Scientist: The target is a bacterial HicB-like antitoxin of toxin-antitoxin system domain-containing protein.

Target sequence: MPKSPTGFSLAIEYFREEDGRWLADIAALPGVTAYGRTRKQATAAVQALALRLIADRLEHGETVPGPMNVSFIAA

Starting minibinder: MPKRRRRRSETEELVDEIRALKKRFKKILKNMPPEVVEFMIRIVENMIKMDDDPEIKKAYEEFKKTLEEVLEELIEREEKEKKKKKNG

Computed backbone of the complex, before any changes:
Amino acid sequence: MPKSPTGFSLAIEYFREEDGRWLADIAALPGVTAYGRTRKQATAAVQALALRLIADRLEHGETVPGPMNVSFIAA
Amino acid sequence: MPKRRRRRSETEELVDEIRALKKRFKKILKNMPPEVVEFMIRIVENMIKMDDDPEIKKAYEEFKKTLEEVLEELIEREEKEKKKKKNG
Repeated sequence: MPKSPTGFSLAIEYFREEDGRWLADIAALPGVTAYGRTRKQATAAVQALALRLIADRLEHGETVPGPMNVSFIAA
Repeated sequence: MPKRRRRRSETEELVDEIRALKKRFKKILKNMPPEVVEFMIRIVENMIKMDDDPEIKKAYEEFKKTLEEVLEELIEREEKEKKKKKNG
């Protein structure tokens, strides 16, 4: 498991459907999954969805996985 | 009825969404500690690295630049507050 010494990264897992669609999933953000006709399109879609999730959580004062989450909980 | 409706490609839809998110994050992050804004800049940098589409990358670069501007504003605000307290 790689660890970034300088920052936080959102790992994307890819799965290919039988019909040729790509599924992209960000395990660190539960429920952040998106389809695309190509891997690149699935990547872009899941990234936008991740940003929407993060924005929603920040607006409601909720925790977000990663360094921000640790900072708020530990303090 | 228009003879040809402008179809929105998946890329154009994503660019519009990224720009809407940029505006949303600008509003949110102005009230956050600078550390949160730095975290968001790192996230956007990773997204830029993962996208090969020049239109998507450009939209995220604009997003990143906006976050950098917010960060600068927050740092300046903290410096002004320290200055006022030290001049008391």

Colleague: All structures and binding outcomes here are computed predictions rather than measurements.

Scientist: The first trial is p.Ile43Val/p.Asp52Glu, in the binder's second helix and the following loop. What happens?

Colleague: Predicted binding is essentially unchanged, so the starting design remains the template, our best so far. Valine, though smaller, still meets the target's Phe8. The longer Glu52 rests against target Lys40, which aspartate only grazes, without evident benefit.

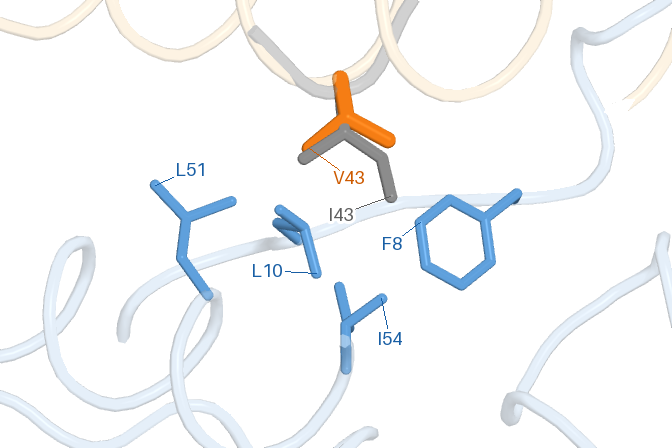
The p.Ile43Val edit near target Phe8, Leu10, Leu51 and Ile54, with the old side chain gray, the new one orange and target residues blue. Each close-up shows one of several predicted models, with close polar atoms joined by dashes; the text counts only contacts that most of the models share.

Scientist: What about p.Met32Glu/p.Ile43Val/p.Phe63Tyr?

Colleague: That is expected to hurt badly, and no reliable complex emerges. In the template, Met32 lies against target Leu58 and Phe63 against target Leu51. Since Val43 is tolerated in the previous trial, I suspect the charge or hydroxyl brought to those leucines.

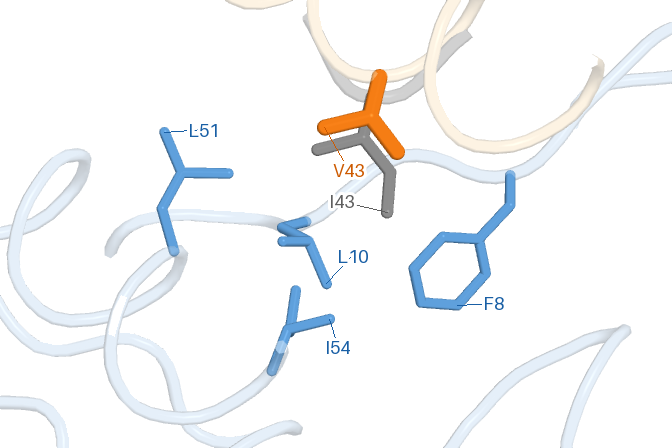
The p.Ile43Val edit, overlaid on the earlier pose, near target Phe8, Leu10, Leu51 and Ile54.

Scientist: And p.Arg24Trp/p.Ile43Met/p.Met47His?

Colleague: The variant is predicted to bind far more weakly, with its placement uncertain. Tryptophan cannot keep Arg24's salt bridge to target Glu59, and histidine brings polarity where Met47 covers target Leu51. Either could matter, as could reshaping the contact with target Phe8 at position 43.

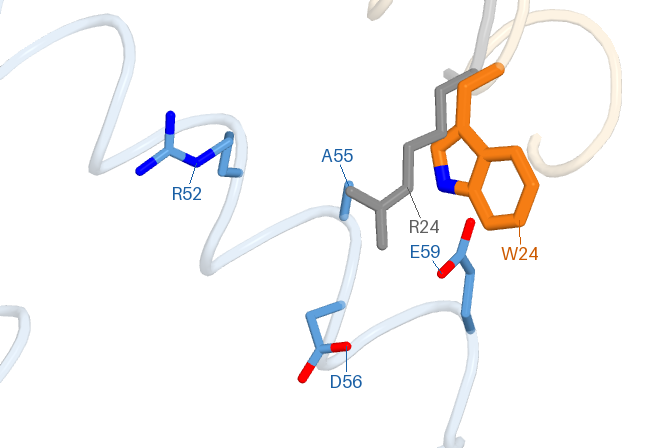
The p.Arg24Trp edit, overlaid on the earlier pose, near target Arg52, Ala55, Asp56 and Glu59.

Scientist: How does p.Ile28Phe/p.Phe63Leu fare, in the first and third helices?

Colleague: It is expected to hurt severely, leaving no trustworthy binding mode. Ile28 fits against the target's Ala55, Leu58 and Glu59, where a ring may be too bulky, while leucine may cover target Leu51 less well than Phe63. Staying hydrophobic apparently isn't enough.

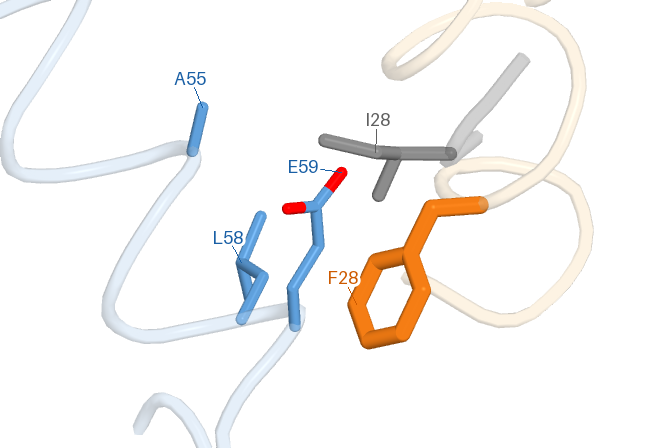
The p.Ile28Phe edit beside target Ala55, Leu58 and Glu59.

Scientist: What does p.Leu14Arg/p.Phe39Tyr do?

Colleague: Predicted binding holds about level, so the template stays. Arg14 keeps leucine's contact with target Ala44 and adds a hydrogen bond to target Gln47. The ring at 39 shifts from target Phe8 to Val64. Elsewhere, binder Val36 reaches target Leu58 but binder Tyr60 leaves target Leu51, so gains and losses may cancel.

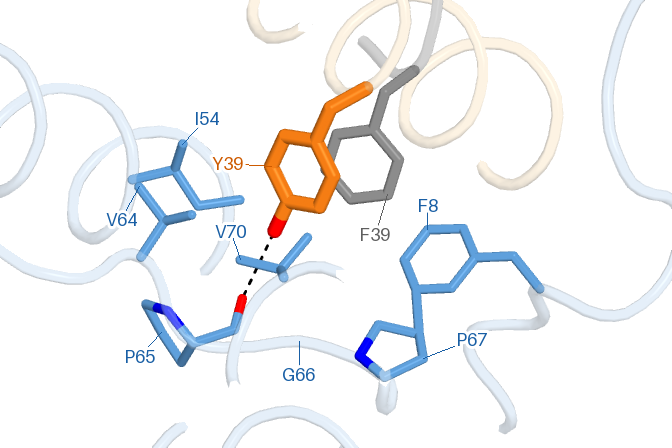
The p.Phe39Tyr edit among target Phe8, Ile54, Val64 and Pro65.

Scientist: And p.Leu14Pro/p.Leu29Phe, both in the first helix?

Colleague: Much weaker binding is predicted, without a credible docked arrangement. Proline lacks the backbone NH a helix needs, so it may distort the stretch facing target Ala44, where leucine and arginine both fit. Leu29 only skims target Leu58, but a larger ring there could also disturb the binder's fold.

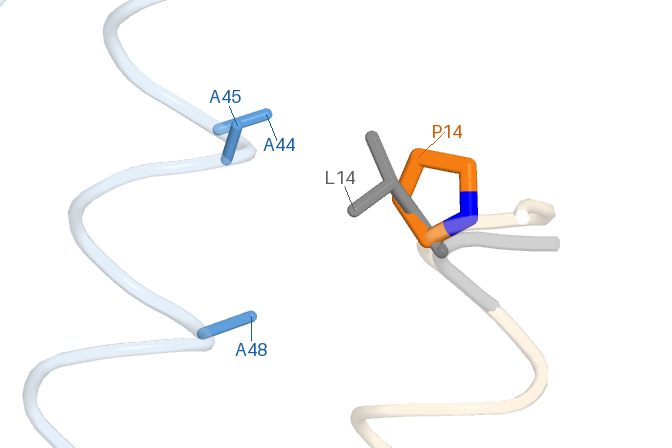
The p.Leu14Pro edit, overlaid on the earlier pose, near target Ala44, Ala45 and Ala48.

Scientist: What comes of p.Phe39Met/p.Tyr60Ala?

Colleague: The pair is expected to make little difference and isn't kept. Met39 meets target Val64 instead of Phe8, and binder Met50 picks up target Phe72. Alanine gives up Tyr60's contact with target Leu51, which suggests that the large ring at 60 is dispensable here.

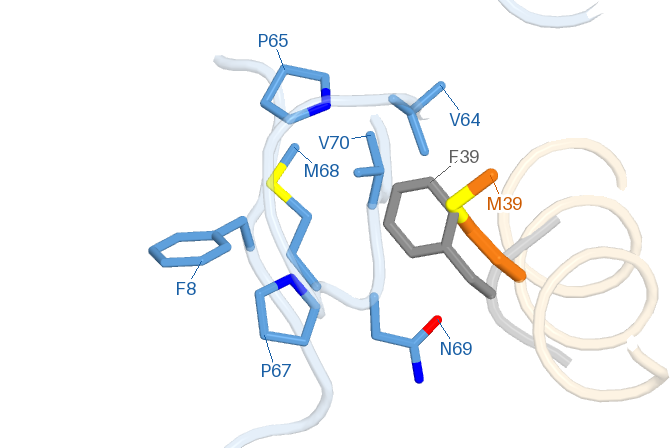
The p.Phe39Met edit near target Phe8, Val64, Pro65 and Met68.

Scientist: How about p.Asn46Gln/p.Met47Phe/p.Met50Gln, all in the second helix?

Colleague: This design is predicted to bind more tightly and becomes the template. Asn46 hardly reaches the target, whereas the longer Gln46 hydrogen-bonds to the backbone of target Leu10. Gln50 bonds to that backbone and to target Gln47, while keeping methionine's contact with target Ile12. Phe47 retains the contacts with target Gln47 and Leu51 and adds Leu10.

Amides suit a loop's exposed backbone, and a ring suits the neighboring leucines, but the three edits share the credit.

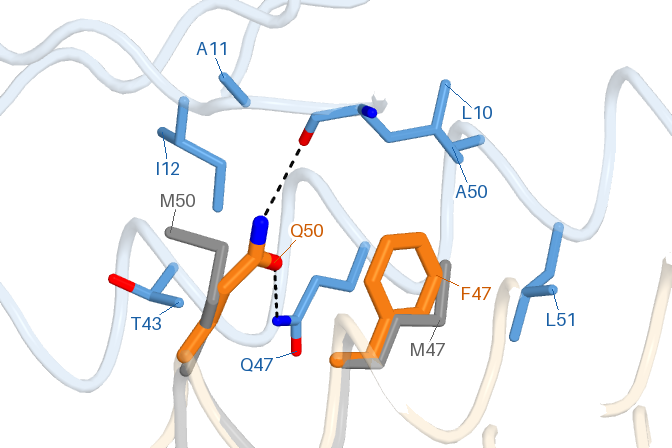
The p.Met47Phe/p.Met50Gln edits near target Leu10, Ile12, Gln47 and Leu51.

Scientist: On that template, what about p.Glu10Arg/p.Arg24Asn/p.Pro33Thr?

Colleague: They are expected to hurt greatly, and the complex can't be modelled with confidence. Glu10 only brushes target Gln41, and Pro33 has no stable target partner, though it may shape its loop. The clearest loss is Arg24's salt bridge to target Glu59, which short, neutral asparagine cannot make. Both arginine replacements accompany large drops, though always with other edits.

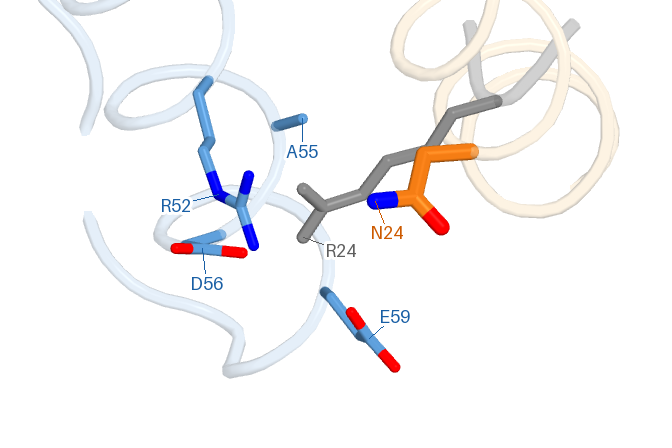
The p.Arg24Asn edit, overlaid beside target Arg52, Ala55, Asp56 and Glu59.

Scientist: What does p.Phe39Tyr/p.Asp53Glu give?

Colleague: About the same predicted binding, so neither edit is carried forward. Phe39 now touches target Phe8 and Phe72. Tyrosine keeps Phe8, trades Phe72 for Val64 and Met68, and hydrogen-bonds to the backbone of target Pro65. Either acid at 53 sits against target Lys40. A new hydrogen bond evidently doesn't guarantee a gain.

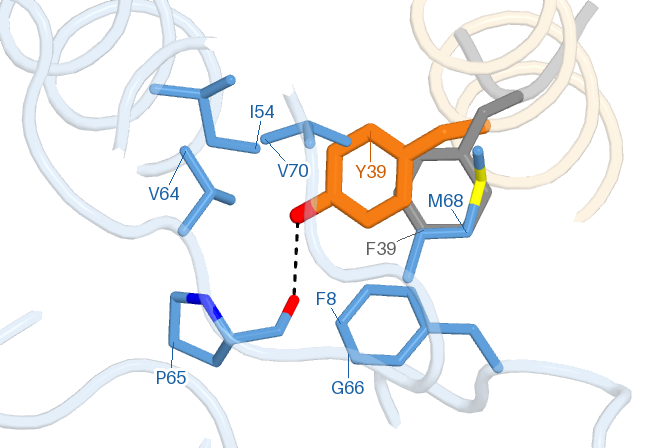
The p.Phe39Tyr edit near target Phe8, Val64, Pro65 and Met68.

Scientist: And p.Phe39Tyr/p.Tyr60His?

Colleague: That combination is expected to help, and it becomes the template. Tyr39 again bonds to the target's Pro65 backbone, nestling among Phe8, Val64, Pro65 and Met68. His60 still touches target Gln47 but loses tyrosine's hydrogen bond to it and the contact with target Leu51. Meanwhile, binder Phe47 reaches target Ala50.

Tyr39 brings no gain in its other pairings, so histidine or the combination may be responsible. Perhaps a smaller ring lets the neighbors settle closer, but the contacts don't establish why.

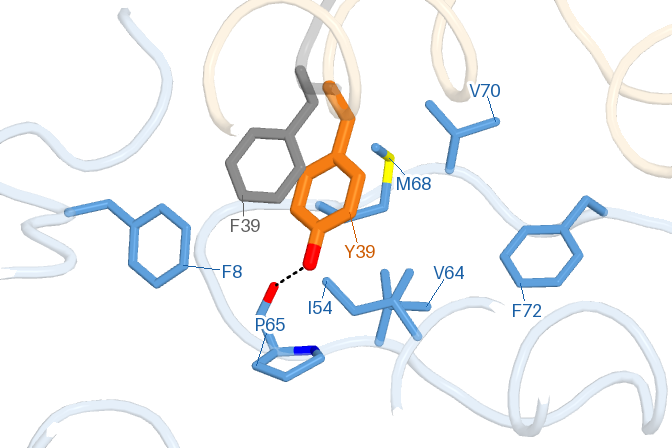
The p.Phe39Tyr edit near target Phe8, Val64, Pro65, Met68 and Phe72.

Scientist: What happens with p.Glu17Ala/p.Leu21Gln/p.Pro33Ser?

Colleague: Binding is predicted to be far weaker, with no dependable placement. Alanine removes Glu17's salt bridge to target Arg52. Glutamine puts a polar group where Leu21 fits among target Ala48, Leu51 and Arg52, and serine replaces a proline now touching target Phe72. Each is a plausible cause.

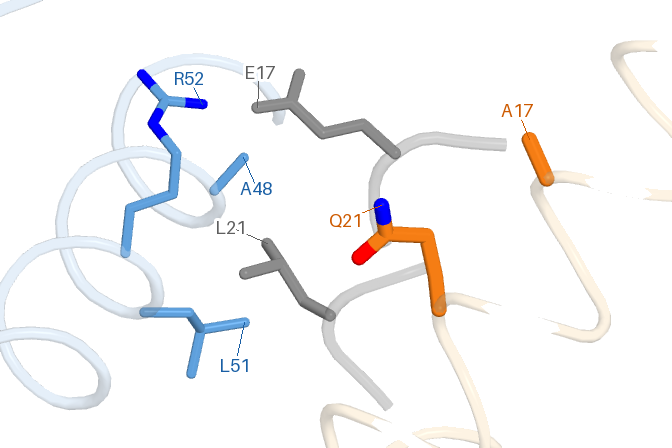
The p.Glu17Ala/p.Leu21Gln edits, overlaid on the earlier pose, near target Ala48, Leu51 and Arg52.

Scientist: And p.Phe25Tyr/p.Tyr39Arg/p.Phe47His?

Colleague: The set is expected to hurt heavily, leaving the docking unresolved. Phe25 covers the target's Leu51, Ile54, Ala55 and Leu58, while Phe47 covers its Leu10, Ala50 and Leu51. Arg39 brings charge to the oily patch around target Phe8 and Val64. All three add polarity against nonpolar surface, where shedding water is probably costly.

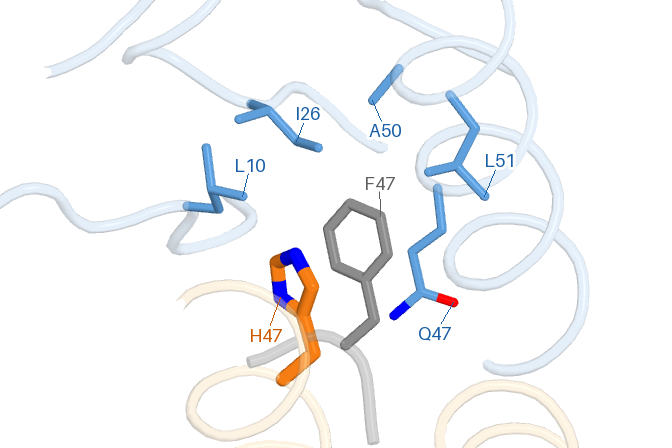
The p.Phe47His edit, overlaid on the earlier pose, near target Leu10, Gln47, Ala50 and Leu51.

Scientist: How does p.Met32Tyr/p.Asp51Asn/p.His60Phe compare?

Colleague: It is predicted to bind more weakly, so the template stands. Tyr32 keeps methionine's contacts with target Leu58 and Phe72 and bonds to the Leu58 backbone. Asn51 preserves the hydrogen bond to target Gln47, and Phe60 reaches target Leu51. However, binder Val36 loses target Leu58 and Phe72, and binder Tyr39 loses target Val64. The bulkier residues may be displacing their neighbors.

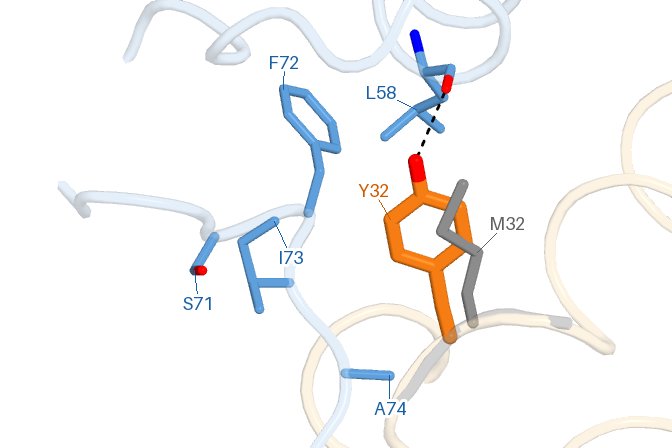
The p.Met32Tyr edit near target Leu58, Phe72 and Ile73.

Scientist: What about p.Thr11Met/p.Asp52Glu?

Colleague: No real change in binding is expected, and neither is retained. Met11 exchanges threonine's hydrogen bond to target Gln41 for contact with target Lys40 and Gln41. Glu52 adds a salt bridge to target Arg39, but binder Leu14 loses target Gln41. Water may compete well for such a bridge at the rim.

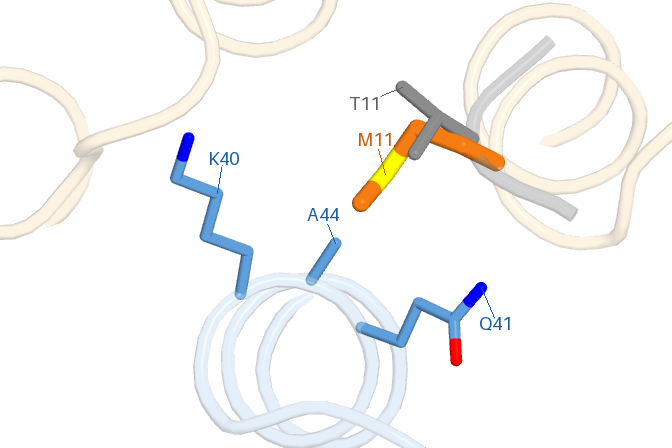
The p.Thr11Met edit beside target Lys40, Gln41 and Ala44.

Scientist: And p.Val36Ala/p.Arg42Glu, in the second helix?

Colleague: These are expected to help, giving a new template. Arg42 has no lasting target contact, whereas Glu42 lies against target Thr6 and hydrogen-bonds to its backbone, a natural role for a carboxylate. Ala36 gives up target Leu58 but keeps Phe72, which binder Tyr39 now reaches too, while leaving Met68. The smaller side chain may make room, though neither edit is tested alone.

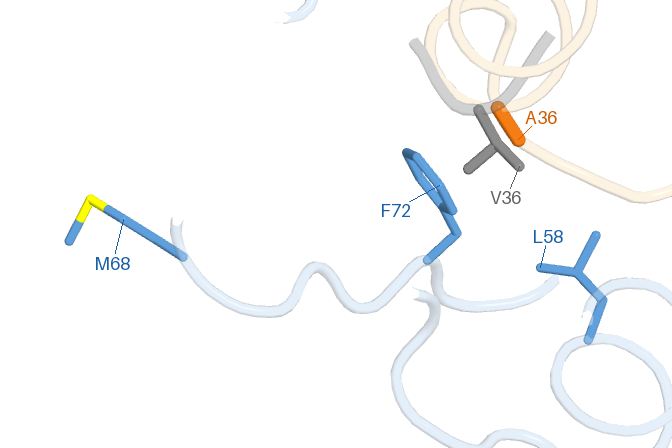
The p.Val36Ala edit near target Leu58, Met68 and Phe72.

Scientist: Which design is best overall?

Colleague: That last one, carrying p.Val36Ala/p.Phe39Tyr/p.Arg42Glu/p.Asn46Gln/p.Met47Phe/p.Met50Gln/p.Tyr60His. It is predicted to bind far more tightly than the start, with a confidently modelled interface.

Final sequence: MPKRRRRRSETEELVDEIRALKKRFKKILKNMPPEAVEYMIEIVEQFIKQDDDPEIKKAHEEFKKTLEEVLEELIEREEKEKKKKKNG

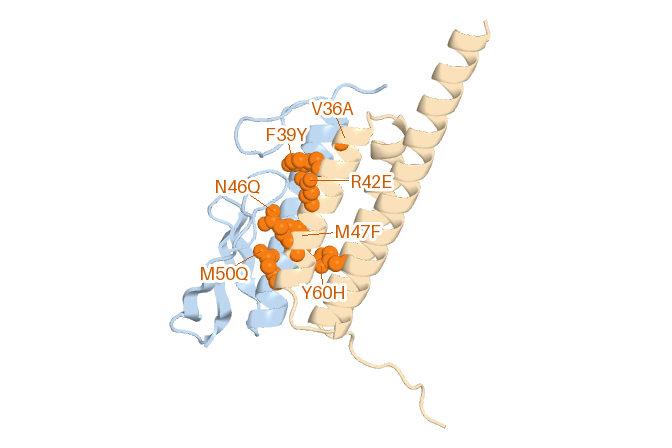
The final complex, with the target pale blue, the binder pale orange and side chains that differ from the start as orange spheres.

Scientist: So what does this target want from a binder?

Colleague: The predictions favor well-fitted hydrophobic side chains along the target helix bearing Ala48, Leu51, Ile54, Ala55 and Leu58. The binder supplies Leu21, Phe25, Ile28, Met32, Phe47 and Phe63. Complementary charges flank them, with binder Glu17 facing target Arg52 and binder Arg24 facing target Glu59.

They also favor hydrogen bonds to the target's loop backbone, from binder Glu42, Gln46 and Gln50 along Thr6 to Leu10, and from binder Tyr39 at Pro65. Modest side chains at binder positions 36 and 60, facing target Phe72 and Gln47, appear in the improved designs.

Avoid polar groups in the hydrophobic center, lost flanking salt bridges, proline within the first helix, and extra bulk at binder positions 28 and 32. Longer acids near target Lys40 offer no predicted gain. Because edits come in groups, the evidence is firmer for these patterns than for any single residue.